# Fitting a nanobody to a TNT domain

The surface this nanobody covers is made mostly of strands, with small and nonpolar side chains beside exposed backbone that can accept a hydrogen-bonding partner. It belongs to a TNT domain-containing protein from Arsukibacterium sp. MJ3.

Target sequence: MKLGKQTSKRLTRKVDDVVWPPNRGFDGDSVPASLIPGAKIDRFGSPHGTFVSPDGTPFSARSLPASSANKPLNTYVVVKPIQVEAGNAAPWFNQPGGGIQFELPKTVQELVDSGHLK

Starting nanobody: QVQLVESGGGLVQAGGSLRLSCAASGFTISTYNMGWYRQAPGKEREFVAAIDAGGIITYYADSVKGRFTISRDNAKNTVYLQMNSLKPEDTAVYYCAVLRRTGRIFDLRADYWGQGTQVTVSS

The two are predicted to dock like this:
């Protein structure tokens, strides 16, 4: 009678292992600023986030996880002034960063619903 | 020859409004971040407002936020500062500036200054 192999220790992964950048992704200080009506901004993926970039910012300048490149790039136009925190994306996710990023006071969807974005 | 010429200053009562203009010549402002600064007698020159080259964002000193509006008209090669609800502490020489081009959202170092225009707000 042969003994069975010793059972392996079960390892489960329950949490996203993505290591997010500190300082909300800003490289150094951010400044309070206003987005001007007519400005074009965009975001990869869902309108339920609060970070956007100037329209056409290169993907590598945004310091997003590589999987984000597979998401739709959605463009919005500022209709009413929006107060934001503005700054440059820190290097992260093996991306150089350095692109301009804006932290919105509400999600993109909320600002669309309020008529600030379209 | 590169020039920035400010105009529109003058004497105004507290609570009044003025609109400053900054006409550029010898270069095109369309690719530069532009700013307004001011200097009161005996004080250091201080930042007032900035607008980026792309016309996407503006940034204001806390002391003027909500009262002053910077704008640009690239077709006229001109920057404006609309000043409302003026206070005596707004009295200063106001300077238009071309801000240094860097990768930063706003770099407040100026590469060129205008001659300035006097704004005097009486109580």
């Amino acid at each position: 009678m042969k003994l069975g192999k010793q059972t392996s220790k079960r390892l489960t992964r329950k949490v996203d292992d993505v290591v997010w950048p500190p300082n909300r992704g800003f490289d150094g200080d951010s400044v309070p600023a206003s987005l001007i009506p007519g400005a074009k901004i965009d975001r990869f993926g869902s309108p339920h986030g609060t970070f956007v970039s100037p329209d056409g910012t290169p993907f590598s300048a945004r310091s997003l996880p590589a999987s984000s490149a597979n998401k739709p790039l959605n463009t919005y136009v500022v209709v009413k002034p929006i107060q934001v925190e503005a700054g440059n994306a820190a290097p992260w996710f093996n991306q150089p960063g350095g692109g301009i990023q804006f932290e919105l006071p509400k999600t993109v969807q909320e600002l669309v619903d309020s008529g600030h974005l379209k | 020859q590169v020039q920035l010429v400010e105009s529109g200053g003058g004497l105004v009562q507290a609570g009044g409004s003025l609109r400053l203009s900054c006409a550029a010549s010898g270069f095109t402002i369309s690719t530069y971040n532009m700013g307004w600064y001011r200097q009161a007698p005996g004080k250091e020159r201080e930042f007032v407002a900035a607008i980026d080259a792309g016309g996407i964002i503006t940034y204001y000193a806390d002391s003027v936020k909500g009262r002053f509006t910077i704008s640009r008209d690239n077709a006229k090669n001109t920057v404006y500062l609309q000043m409302n609800s003026l206070k005596p502490e707004d009295t200063a020489v106001y300077y238009c500036a071309v801000l240094r081009r860097t990768g930063r959202i706003f770099d407040l170092r100026a590469d060129y200054w205008g001659q300035g225009t006097q704004v005097t707000v009486s109580s």

All structures here are models, so every effect on binding is a prediction, not a measurement. Numbering runs sequentially along each chain rather than following an antibody scheme. Substitutions are always in the binder, and each candidate is compared with the template, the best design so far.

## 1. Ile56Ala, Arg101Asn, Arg104Ser

What happens when three side chains shrink? In CDR2, Ile56 packs against target Ala39, Pro54 and Phe102. In CDR3, Arg104 hydrogen-bonds to target Asn88 and the Asp27 backbone, while Arg101 has no steady partner.

The candidate is predicted to bind far worse. No reliable pose emerges; lost nonpolar packing may contribute, but no substitution is isolated.

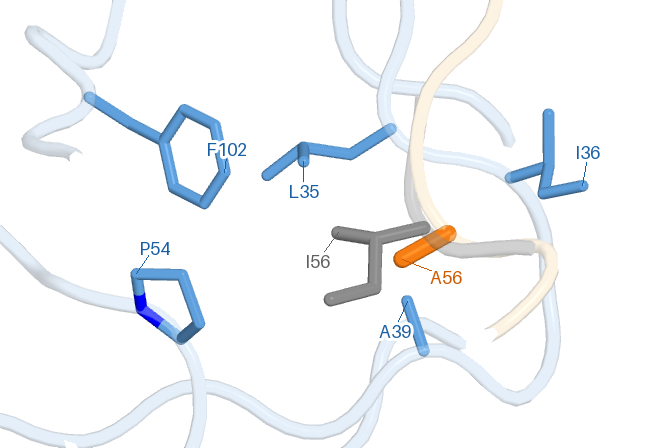
Ile56Ala near target Ala39, Pro54 and Phe102, with the old side chain gray, the new one orange and the target blue. Only one of the repeated predictions is pictured each time, with dashes for its possible hydrogen bonds; the description keeps to bonds found in a majority of the models.

## 2. Ile29Ser, Ile56Phe, Thr58Leu

Does CDR2 have room for more hydrocarbon? Ile56 and Thr58 form backbone hydrogen bonds with target Ile36 and Ser34, respectively, and Thr58 also leans on Ile36. Ile29, in CDR1, makes no lasting contact.

Predicted binding is improved, and this becomes the template. Both backbone bonds persist, Phe56 lies across target Ile36, Gly38 and Ala39, and Arg104 also reaches the target's Asp29 backbone. A flat ring plausibly suits a patch with so little side-chain bulk, though the credit cannot be divided.

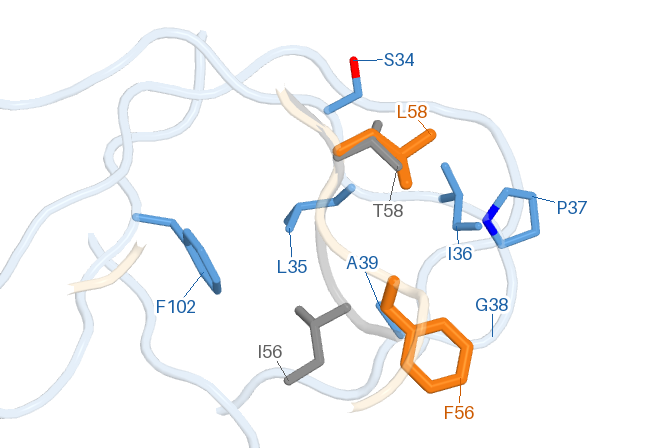
Ile56Phe and Thr58Leu beside target Ser34, Ile36, Gly38 and Ala39.

## 3. Phe56Gly, Leu58Val, Arg104Tyr

Are the backbone bonds enough? Phe56 covers target Ile36, Gly38 and Ala39, Leu58 touches Ile36, and Arg104 bonds to Asp27, Asp29 and Asn88.

The calculation strongly disfavors this candidate. The backbone bonds survive and Val58 still meets target Ile36, but Gly56 offers no packing and Tyr104 merely rests on Asn88. Removing the ring may well be costly.

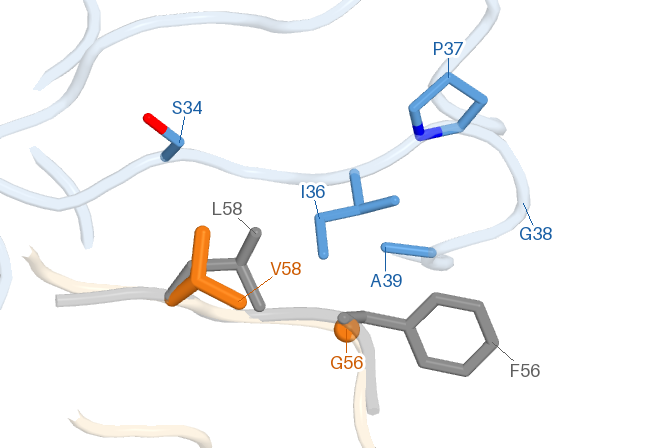
Phe56Gly and Leu58Val against target Ser34, Ile36, Gly38 and Ala39.

## 4. Ile57Gln, Leu58Ile, Tyr59Lys

Can CDR2 turn more polar? Ile57 sits against target Leu35 and Phe102, Leu58 pairs with Ser34, and Tyr59 covers Val31 and Pro32.

The combination is predicted to be highly deleterious, and the model finds no convincing placement. Glutamine and lysine probably make poor partners for these nonpolar residues.

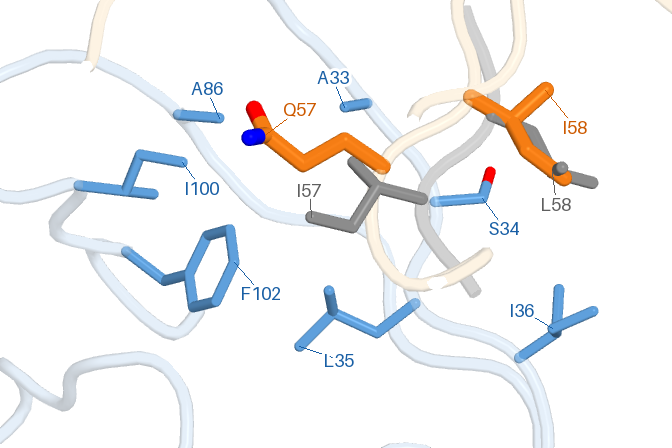
Ile57Gln and Leu58Ile near target Ser34, Leu35, Ile36 and Phe102.

## 5. Gly103Asp, Arg104Gly

What do CDR3's polar contacts contribute? The Gly103 backbone bonds to target Asn88, as does Arg104, which also reaches the Asp27 and Asp29 backbone.

This candidate is predicted to bind more tightly and takes over as template. Neither new residue holds a steady contact, but the pose shifts. Tyr59 trades target Pro32 for Ala33 and Ala86, framework Tyr60 gains a backbone bond with Pro32, and Ile105 loses its hold on Ala86 and its bond to Asn88. The altered loop may let CDR2 seat better.

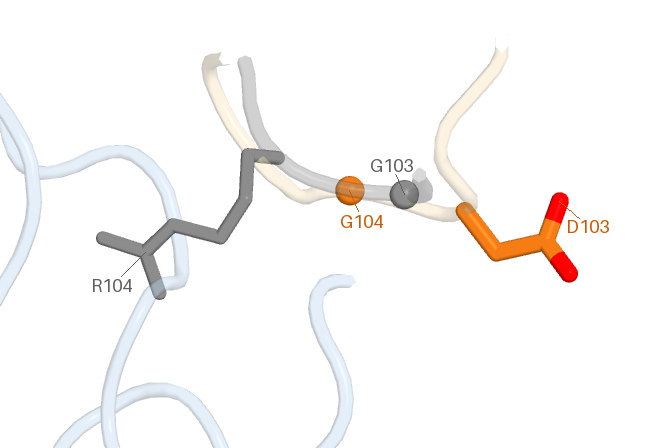
Gly103Asp and Arg104Gly, with no target residue close enough to draw.

## 6. Phe56Trp, Ile57Ser

How does a larger ring fare beside a smaller neighbor? Phe56 now spans target Ile36 through Ala39, while Ile57 meets Leu35 and Phe102.

Predicted binding is sharply reduced, with no dependable pose. Tryptophan may fit badly, serine may leave nonpolar surface uncovered, or both.

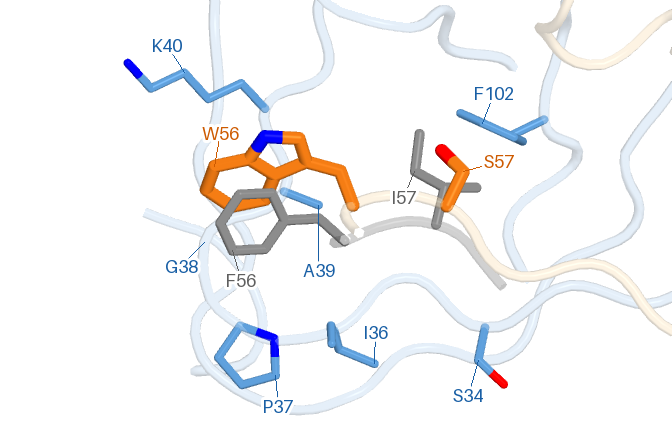
Phe56Trp and Ile57Ser near target Ile36, Pro37, Ala39 and Phe102.

## 7. Gly104Leu, Phe106Trp

Can CDR3 carry more bulk? Gly104 has no steady partner, and Phe106 rests on target Val31 and Gly87.

The candidate is predicted to bind much more weakly. Leu104 only grazes target Asn88, and Trp106 only brushes Val31. The larger groups may disturb the loop's fit.

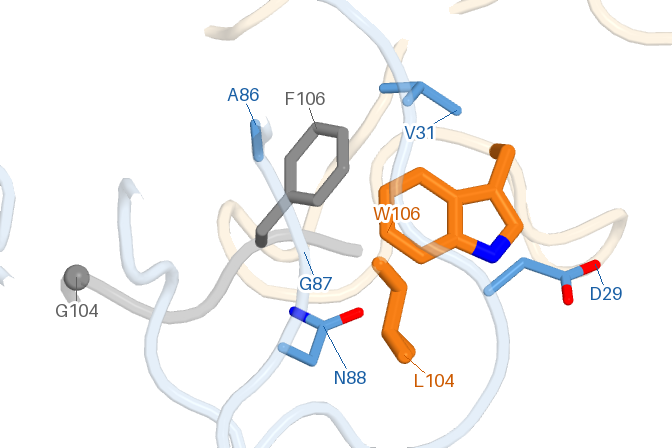
Gly104Leu and Phe106Trp near target Val31, Gly87 and Asn88.

## 8. Ile105Leu, Phe106Leu

What about a pair of leucines? Ile105 lightly touches target Asn88 and Ile100, while Phe106 meets Val31 and Gly87.

The pair is predicted to be roughly neutral, so the template stays. Leu105 has no steady contact and framework Lys65 loses a hydrogen bond to target Gln83, but Leu106 still covers Val31. An aromatic ring seems optional here.

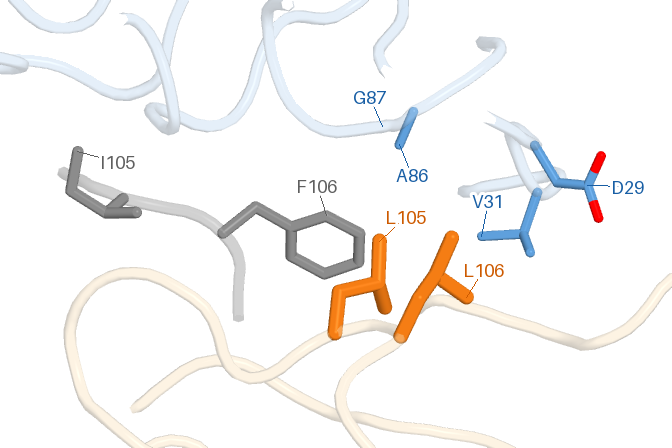
Ile105Leu and Phe106Leu near target Val31, Ala86 and Gly87.

## 9. Gly55Ala, Phe56Trp

How does tryptophan do with Ile57 intact? Gly55 skims target Ile36, and Phe56 lies along Ile36 through Ala39.

This candidate is heavily disfavored by the calculation and finds no settled pose. Suspicion of tryptophan grows, although alanine could also strain a backbone shaped around glycine.

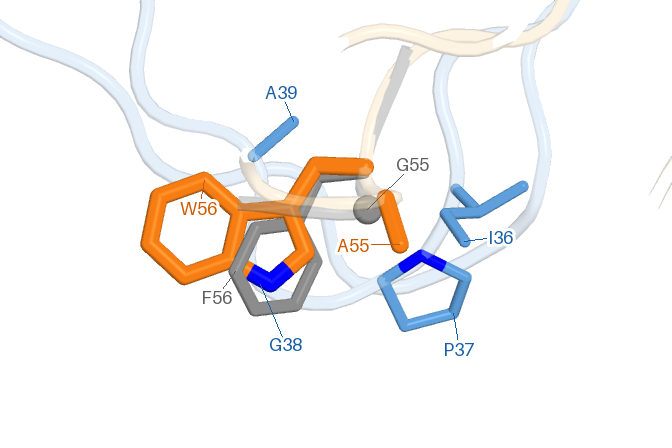
Gly55Ala and Phe56Trp beside target Ile36, Pro37, Gly38 and Ala39.

## 10. Tyr59Thr, Ile105Lys

Does position 59 need a ring? Tyr59 bridges target Val31, Ala33, Ala86 and Phe102, whereas Ile105 just reaches Asn88 and Ile100.

Predicted binding drops steeply, and no trustworthy pose remains. Threonine is probably too short to span this patch, and lysine's charge may add a penalty.

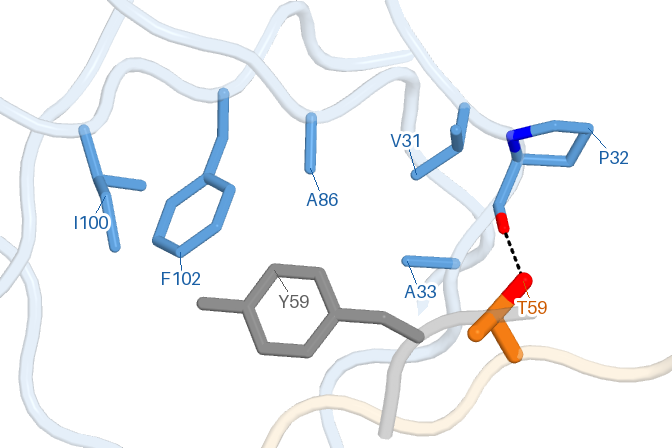
Tyr59Thr near target Val31, Ala33, Ala86 and Phe102.

## 11. Phe56Ala, Leu58Thr, Asp107Asn

Can a leaner CDR2 serve in the shifted pose? Phe56 covers target Ile36 through Ala39, Leu58 bonds through its backbone to Ser34, and Asp107 lacks a steady partner.

The set is predicted to be severely deleterious, leaving the placement uncertain. Since the starting design docks with Thr58, the missing ring is the likelier cause.

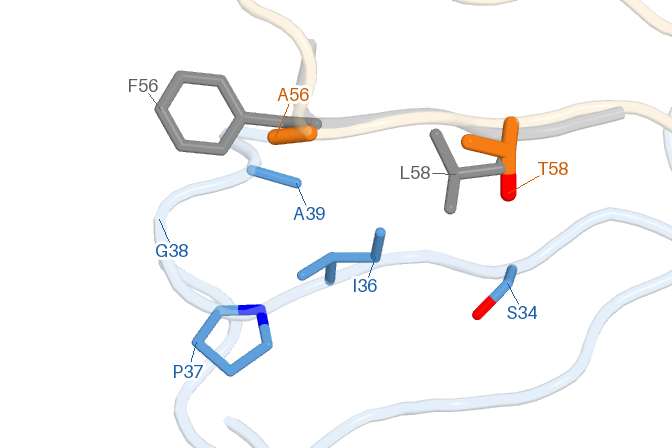
Phe56Ala and Leu58Thr beside target Ser34, Ile36 and Ala39.

## 12. Tyr59Gly, Ile105Leu, Phe106His

What if both rings on target Val31 change? Tyr59 also meets target Ala33, Ala86 and Phe102, Phe106 meets Gly87, and Ile105 brushes Asn88 and Ile100.

The candidate is predicted to bind worse. In a different pose, Gly59 skims target Ser34 through Ile36, while Leu105 and His106 make no lasting contact. Leu105 was tolerated earlier, which points toward the two ring substitutions.

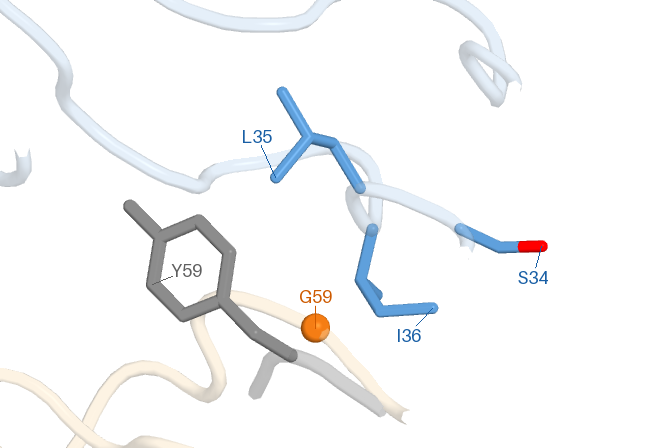
Tyr59Gly with target Ser34, Leu35 and Ile36.

## 13. Thr102Ser, Ala110Asp

Can residues outside the interface matter? Neither Thr102 nor Ala110, both in the binder's CDR3, steadily touches the target.

The pair is predicted to be beneficial and is carried into the template. Ser102 grazes target Ile100, Tyr59 now packs against it too, and Asp110 stays uninvolved. These small changes do not fully explain the gain.

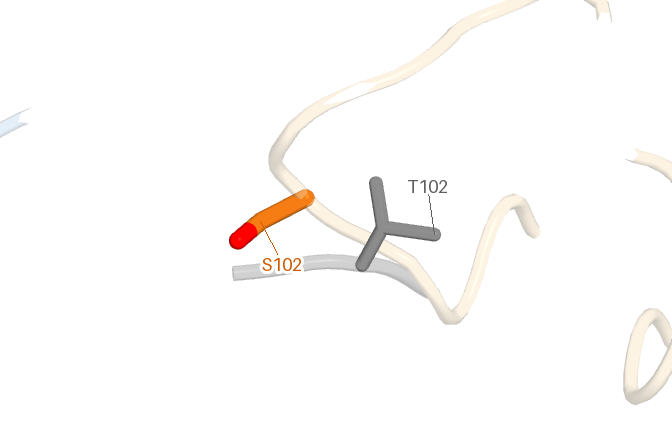
Thr102Ser, with no target residue within drawing range.

## 14. Ile57Leu, Tyr59Ile, Asp103Tyr

Can the hydrophobic groups be redistributed? Ile57 meets target Leu35 and Phe102; Tyr59 spans Val31, Ala33, Ala86, Ile100 and Phe102; and the Asp103 backbone now bonds to Asn88.

Predicted binding is greatly reduced. Leu57 adds target Ala33 and Tyr103 adds Gly98 and Gly99, but Ile59 reaches only Val31 and Ala33. Framework Phe47, Tyr60 and Asp62 lose their contacts with target Val31 and Pro32, suggesting that tyrosine at 59 helps seat the whole region.

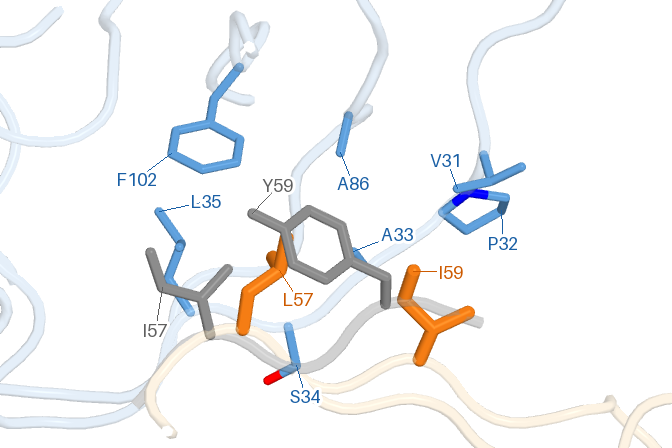
Ile57Leu and Tyr59Ile against target Val31, Ala33, Leu35 and Phe102.

## 15. Leu58His, Gly104Ser

Do lightly engaged side chains offer freedom? Leu58 contributes its backbone bond to target Ser34, and Gly104 brushes Asn88, Gly98 and Ile100.

The calculation strongly disfavors the pair and yields no clear pose. The contacts do not explain why, though CDR3 may depend on glycine's flexibility in this arrangement.

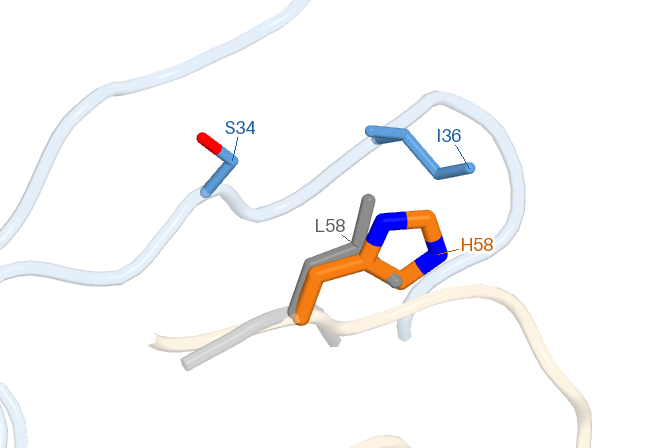
Leu58His beside target Ser34 and Ile36.

## What the predictions favor

Candidate 13 is the best overall, with a confidently modeled interface and far better predicted binding than the start. It carries Ile29Ser, Ile56Phe, Thr58Leu, Thr102Ser, Gly103Asp, Arg104Gly and Ala110Asp.

Final nanobody: QVQLVESGGGLVQAGGSLRLSCAASGFTSSTYNMGWYRQAPGKEREFVAAIDAGGFILYYADSVKGRFTISRDNAKNTVYLQMNSLKPEDTAVYYCAVLRRSDGIFDLRDDYWGQGTQVTVSS

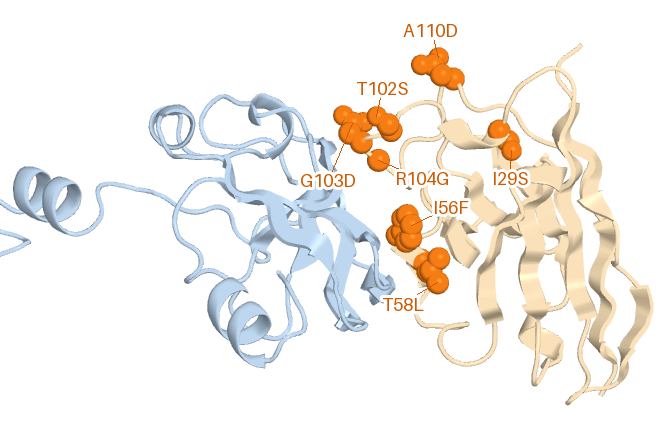
The final complex, with the target pale blue, the binder pale orange and side chains that differ from the start as orange spheres.

The predictions favor a binder whose backbone at 56, 58 and 60 pairs with target Ile36, Ser34 and Pro32. Around that pairing, they favor phenylalanine at 56 over target Ile36 through Ala39, an aliphatic residue at 57 against Leu35 and Phe102, leucine at 58, and tyrosine at 59 across the patch from Val31 to Ile100. In CDR3, they favor glycine at 104 beside Asp103, whose backbone bonds to target Asn88, and phenylalanine or leucine at 106 on Val31.

The substitutions to avoid, judged always in combination with others, are tiny residues or tryptophan at 56, polar residues at 57 or histidine at 58, loss of the ring at 59, and added bulk at 104 and 106.